Mutating a minibinder against a Steinernema SXP/RAL-2 protein

The target is the SXP/RAL-2 family protein Ani s 5-like cation-binding domain-containing protein from Steinernema.

Target sequence: MRSLFLFAVFAFLGVSAQQQYFDDNYIHDLQNLVDYPTKMKLKGLKDNRYIPRAQKKQEFEQILNSQPQQVKDAFNQKMAYENIKRQQKQANLQQRMQWMPPAVADAYKQMDQAKNDMSLSDMEYGAKKRQFWGGLSYMDRRQFG

Starting minibinder, 63 residues: GGSSRRSRSARRQAREFLAELQKAMAEFRRQIESSPDPQIVRFLRPILEYLARQEKILLRQLA

Predicted complex (target, then binder):
Amino acid sequence: MRSLFLFAVFAFLGVSAQQQYFDDNYIHDLQNLVDYPTKMKLKGLKDNRYIPRAQKKQEFEQILNSQPQQVKDAFNQKMAYENIKRQQKQANLQQRMQWMPPAVADAYKQMDQAKNDMSLSDMEYGAKKRQFWGGLSYMDRRQFG
Amino acid sequence: GGSSRRSRSARRQAREFLAELQKAMAEFRRQIESSPDPQIVRFLRPILEYLARQEKILLRQLA
């Protein structure tokens, strides 16, 4: 029986998986549901690597909230699905970290902390990721990257 | 399937997972069928089709 991976027990589209998660995939997905002027506004927001991601999220939410209800419903339903997939990937990573070298597991923890620090811009988050991976041996980066 | 404690727990978990999968599929289907907007249908239908393939696999495993 191989039922454990994709379909997380908590799945639920009836339960908005929310927390503070946000990334550029959210912006990309909304671009597929909106008119061209709004799509270009979203592109400009997505391409801005210099503002804090909390601000990027806030501006994204303002655009989303201005959309017709059926657009918001479709977007939120896809995001609930994507959040389940992300939670499964996170759970899998946490389990695999038990078998990683301590330095690799530590790098993943630090990257996760930086990812959740929404005061960082995309540029700053990218720099922190490079810093944490750059501290690992080549073999560790290749095997676990 | 197996009748060990682990095997029975895995089957129960798989059935619960199937139920949640089918609930998700129903929500995607409802929005697709109620929406006149082709952009929304194009946005959601690929997900429904993927979930349907996963349901098929899971149903075979539980049969």

All structures and binding changes described here are computed predictions, not lab measurements.

Round 1 makes two mutations in the binder, E27Q and I57L, and the pair is predicted to be tolerated. Position 27, in the first helix, only grazes target Q77 as either glutamate or glutamine, so its charge seems to matter little. Position 57, in the second helix, has no lasting target contact in either form. Elsewhere, binder S35 gains a hydrogen bond to target Q70, while binder Q31 loses one to the backbone of target A74. The starting design remains the parent, the best design so far, on which the next mutations are made.

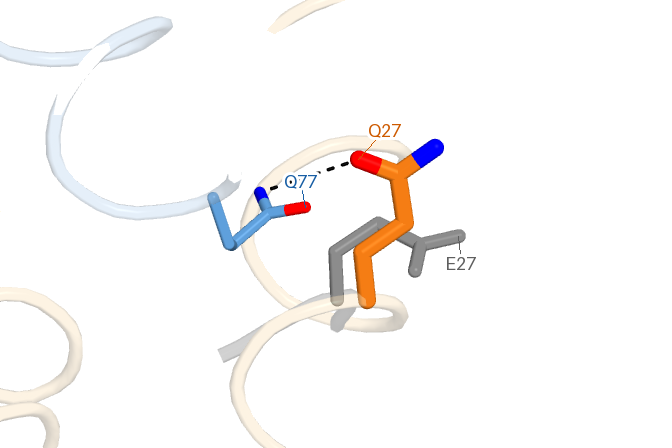
E27Q beside target Q77, with the old side chain in gray, the new one in orange and the target in blue. Dashes in these pictures mark polar contacts in a single prediction; only those that persist from model to model count as bonds in the text.

Round 2 tries S35N, and predicted binding is weaker. The serine sits in the loop between the binder's helices, just within reach of target Q70. Asparagine is also polar but larger, and may fit this turn less well. The variant cannot be placed reliably on the target, so that remains a guess. Serine stays.

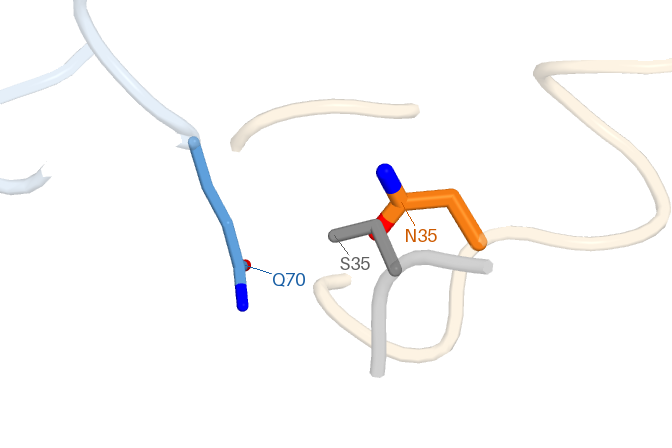
S35N in the binder's loop, with target Q70.

Round 3 combines I40T with Q61Y and ranks far lower. In the parent, I40 rests against target Q70 and A74, while binder Q61 only brushes target M1. Threonine shrinks a hydrophobic contact and adds a hydroxyl, a plausible cost. However, the variant has no dependable bound structure, and the tyrosine could share the blame. Both are dropped.

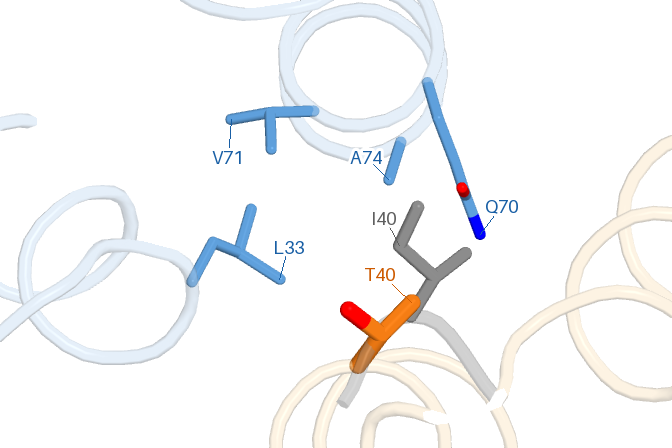
I40T among target L33, Q70, V71 and A74.

In round 4, F17Q and Q61D leave predicted binding about the same. Binder F17 lies against target F7 and A8, whereas glutamine only skims target L6 and F7. Aspartate at 61 gives up the faint contact with target M1. This suggests that the target's hydrophobic N-terminal stretch contributes little to the modelled complex. The parent is unchanged.

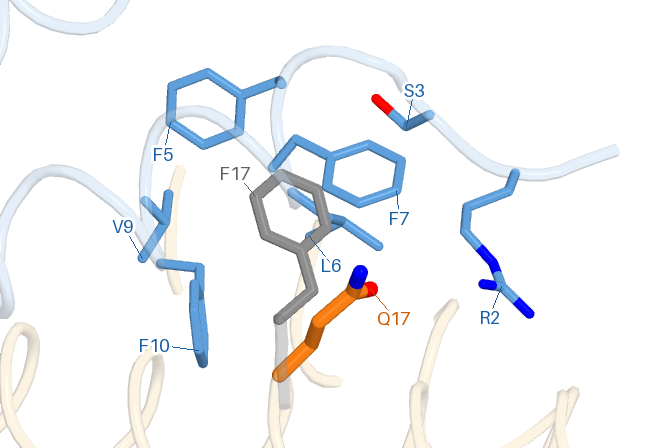
F17Q near the target's N-terminal residues, including L6, F7 and F10.

Round 5 brings A10Q and Q39R, which together are predicted to be advantageous. Position 10 makes no persistent target contact before or after. Binder Q39, near the start of the second helix, lightly touches target N32, L33 and V34. Arginine packs against L33 and V34 and hydrogen bonds to the backbone of V34. Its long stem and hydrogen-donating tip suit a place where a target helix gives way to a loop, which tends to leave backbone carbonyls available. The contacts point to Q39R, though it is not tested alone. Both mutations enter the parent.

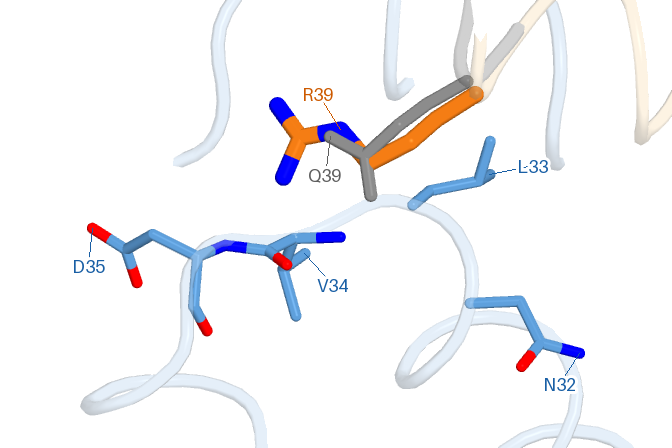
Q39R alongside target N32, L33, V34 and D35.

Round 6 introduces E20M and F43V, and predicted binding is much weaker. Binder F43 bridges two target helices, touching D29 and L33 on one and A74, F75 and K78 on the other. Valine reaches only target N32, L33 and K78, and is probably too small to fill the space. Methionine at 20 also loses the glutamate's slight contact with target F10, which looks like the lesser change. Neither is kept.

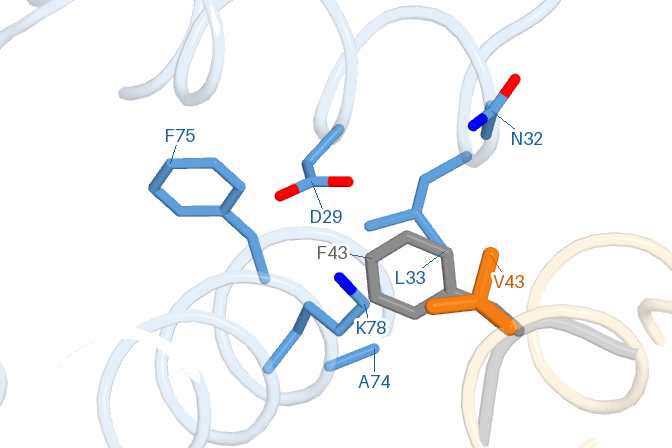
F43V with target D29, N32, L33, A74, F75 and K78.

Round 7 tests I47L alone, and it is predicted to be strongly damaging. Binder I47, one helical turn beyond F43, nestles against target K78 and Y81. Leucine is the same size but branches one carbon farther from the backbone, so the result suggests that shape matters here. No trustworthy placement emerges to show how, and the parent keeps isoleucine.

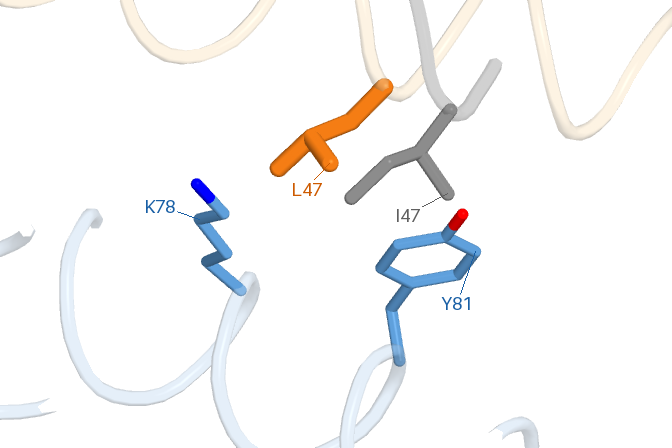
I47L next to target K78 and Y81.

Round 8 pairs F28Y with L44E, a combination predicted to destabilize the complex severely. In the parent, F28 leans on target Q77 and L44 covers target A74. A charged glutamate is a poor partner for alanine's methyl group, and tyrosine adds a hydroxyl that needs room and a hydrogen bond. Either could be responsible, and the variant's position on the target is too uncertain to tell. Both are discarded.

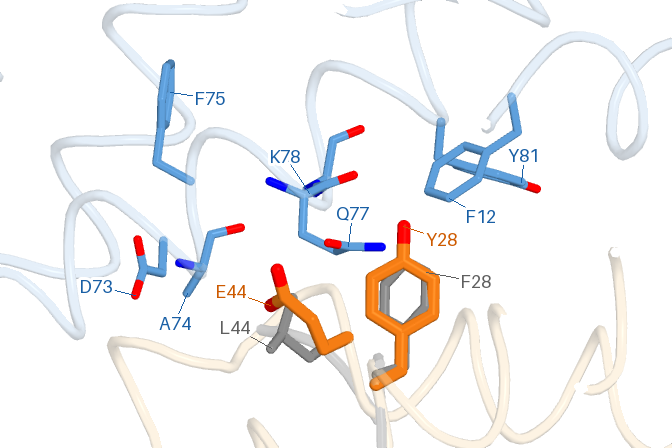
F28Y and L44E laid onto the parent's pose, near target residues including A74, Q77 and Y81.

With A24L in round 9, predicted binding is stronger. The alanine, in the binder's first helix, makes only glancing contact with target Q77. Leucine keeps that and just reaches target I84. A larger hydrophobic side chain may cover more of this target helix, although such light contacts do not fully explain the gain. A24L joins A10Q and Q39R in the parent.

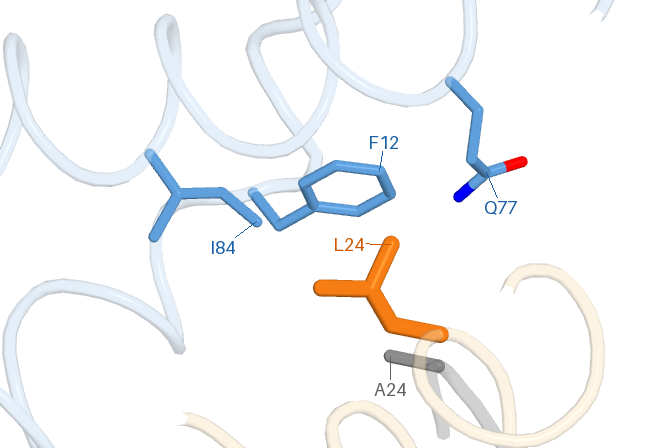
A24L with target F12, Q77 and I84.

Round 10 makes Q31S and I57K, and the design ranks level with the parent. Binder Q31 packs against target D73 and hydrogen bonds to the backbone of D73 and A74. The shorter serine bonds to target Q77 instead, while position 57 still has no steady partner. The binder shifts, bringing its L24 onto target Y81 and giving its E27 a backbone hydrogen bond with Q77, but separating its F43 from target F75. These changes appear to cancel, and neither mutation is carried forward.

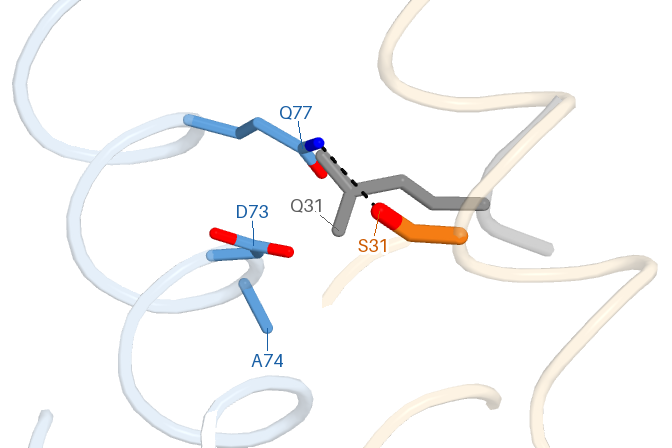
Q31S beside target D73, A74 and Q77.

Round 11, with L44M and Y50D, ranks lower. Methionine retains the leucine's contact with target A74 and adds Q77. Aspartate, like the tyrosine before it, lies against target Y81, and it adds a hydrogen bond there. The binder shifts so that its first helix gains contacts with target Q77, A80 and I84, while its Q31 loses the bond to target A74, its I40 leaves A74 and its F43 leaves target F75. The new contacts may not repay those losses and the missing aromatic ring. The parent stands.

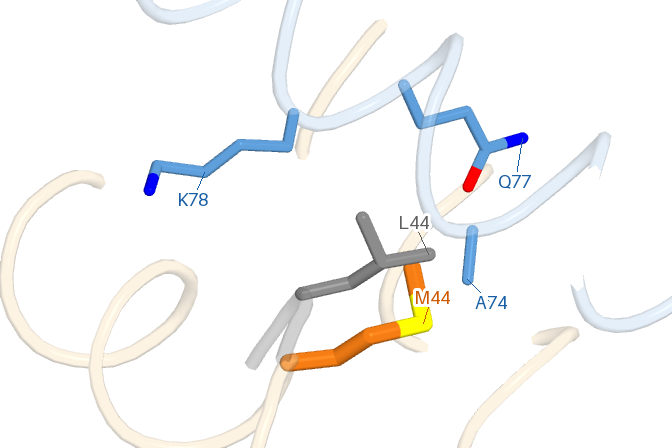
L44M facing target A74, Q77 and K78.

Round 12 returns to I47L, now on the parent containing L24, and predicted binding is again far weaker. This time the complex can be inspected, and leucine touches the same target residues as isoleucine, K78 and Y81. The binder moves, however: its F17 and L24 gain target I84 and A80, its Q31 loses the bond to target A74, and its F43 loses target F75. Similar losses are tolerated in round 10, so they hardly explain the drop. A need for isoleucine's shape fits both attempts, and I47 stays.

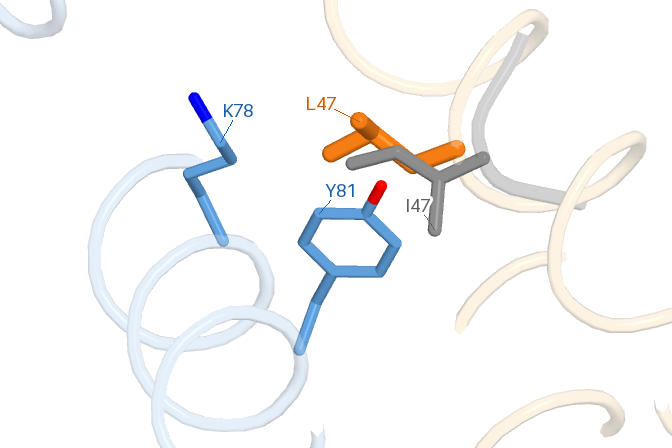
I47L in the L24-containing binder, with target K78 and Y81.

In round 13, E27R and L51P are predicted to be highly damaging. The parent's E27 rests on target Q77 and its L51 on target Y81, but the variant finds no convincing bound arrangement. Proline lacks the backbone hydrogen that a helix relies on, so it may distort the second helix near I47 and Y50. The charge reversal at 27 cannot be ruled out, and both are left behind.

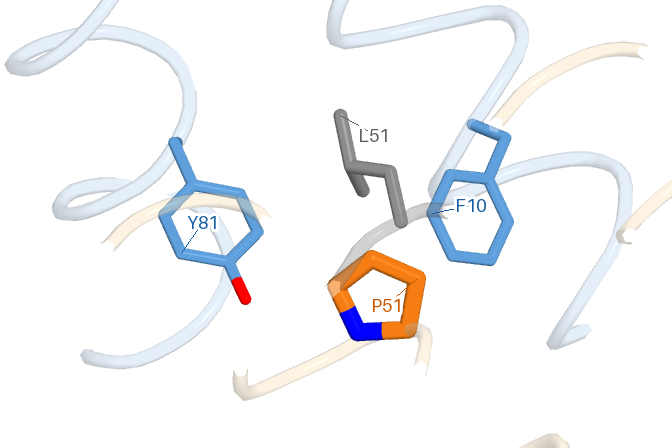
L51P with target F10 and Y81.

Round 14 puts E27K together with F43Y, and predicted binding weakens. Lysine has only a slight contact with target Q77, where glutamate packs against it. Tyrosine keeps all of the phenylalanine's partners and adds target N32, yet binder Q31 loses its bond to target A74 and binder L51 loses target Y81. The extra hydroxyl may be awkward to bury between the target helices, though the lysine could also contribute. The parent is retained.

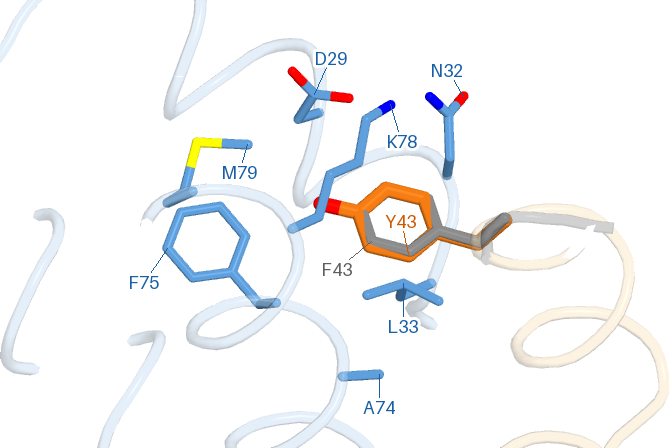
F43Y amid target residues including D29, N32, L33, F75 and K78.

Round 15 tries A14L and Q54I, which are predicted to destabilize the complex. Binder A14 grazes target F7, and binder Q54 lies against target L6. Neither replacement holds a steady contact, so the added hydrophobic surface buys no packing. Since round 4 loosens contacts in this region without penalty, the cause of the drop is unclear. Neither mutation is adopted.

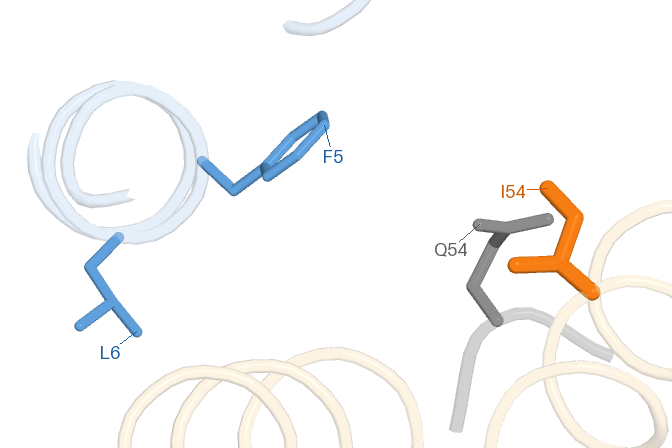
Q54I near target F5 and L6.

Round 16 combines E27D with F43Y, and the result ranks lower. The shorter aspartate only skims target Q77, tyrosine contacts the same target residues as phenylalanine, and binder L51 again comes away from target Y81. Two declines with F43Y cast suspicion on the hydroxyl, but both variants also loosen the packing at 27, so the effects cannot be separated. The parent keeps E27 and F43.

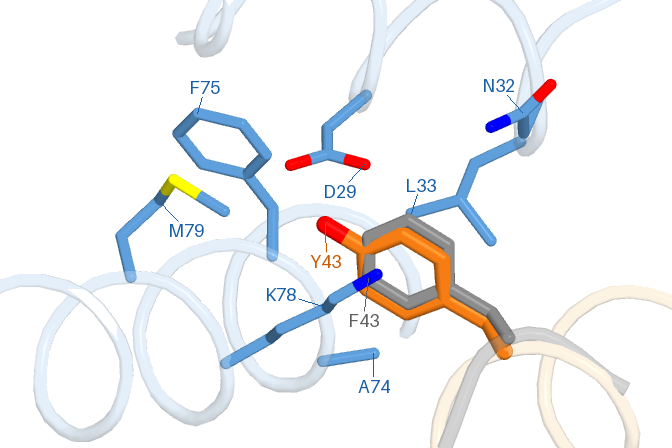
F43Y in the E27D variant, with target residues including D29, L33, A74, F75 and K78.

Round 17 makes F28V and Q31S, and the pair is predicted to stabilize the complex. Binder F28 touches target Q77 and Y81, while valine keeps only Q77. Serine again trades the glutamine's bonds to the backbone of target D73 and A74 for one to Q77. The binder shifts, settling its L24 against target Q77 and A80 and its F17 against target I84. Binder I40, F43 and L51 give up target A74, F75 and Y81, respectively. Two smaller side chains may let the first helix sit closer. Q31S brings no gain alongside I57K, which suggests that the valine or the pairing matters. Both are kept.

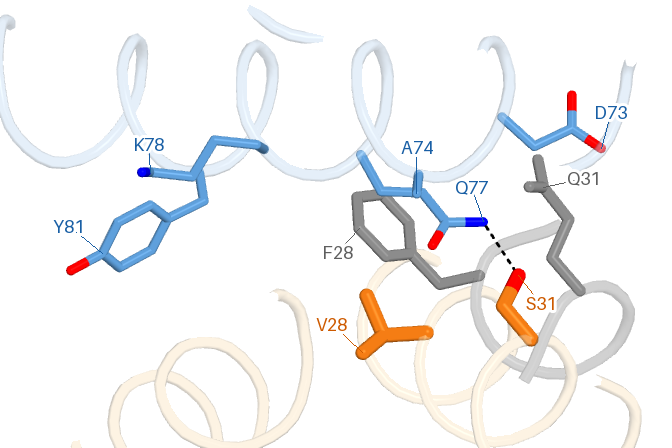
Q31S and F28V opposite target D73, A74, Q77, K78 and Y81.

The best design overall carries A10Q, A24L, F28V, Q31S and Q39R. It ranks far higher than the starting design, and its interface is predicted with confidence.

Final sequence: GGSSRRSRSQRRQAREFLAELQKLMAEVRRSIESSPDPRIVRFLRPILEYLARQEKILLRQLA

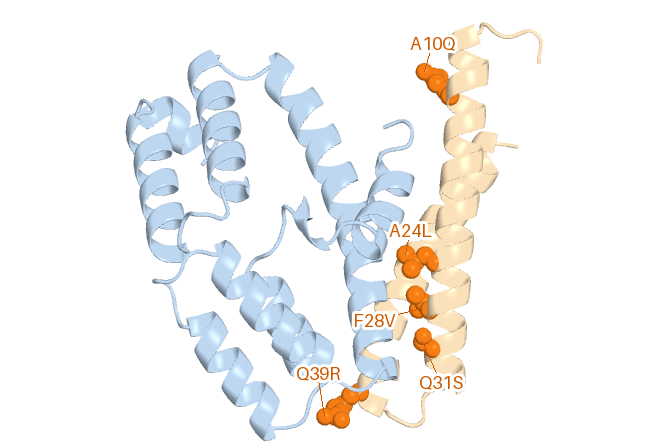
The whole final complex, with the target in pale blue, the binder in pale orange and side chains that differ from the start as orange spheres.

The predictions favor a binder whose second helix presents a closely fitted hydrophobic face. That means phenylalanine at 43 between target D29, L33, A74 and K78, and isoleucine at 47 against target K78 and Y81. Nonpolar I40 and L44 cover target Q70, V71 and A74. At one end of this face, the binder's long R39 bonds to the backbone of target V34. At the other, its aromatic Y50 lies against target Y81 and K85 and bonds to Q88.

On the first helix, the predictions favor leucine at 24 against target Q77 and A80, with compact valine and serine together at 28 and 31, both meeting Q77. Binder E27 adds a backbone hydrogen bond with that same glutamine, and binder F17 reaches target I84. In the loop, a small polar serine at 35 bonds to target Q70.

The clearest things to avoid are leucine at 47 and asparagine at 35, each predicted to be damaging on its own. Paired mutations argue, less directly, against valine or tyrosine at 43, polar or charged replacements at 40 and 44, aspartate at 50 and proline within the second helix. Across this interface, the predictions appear to reward side-chain fit more than extra bulk or additional contacts.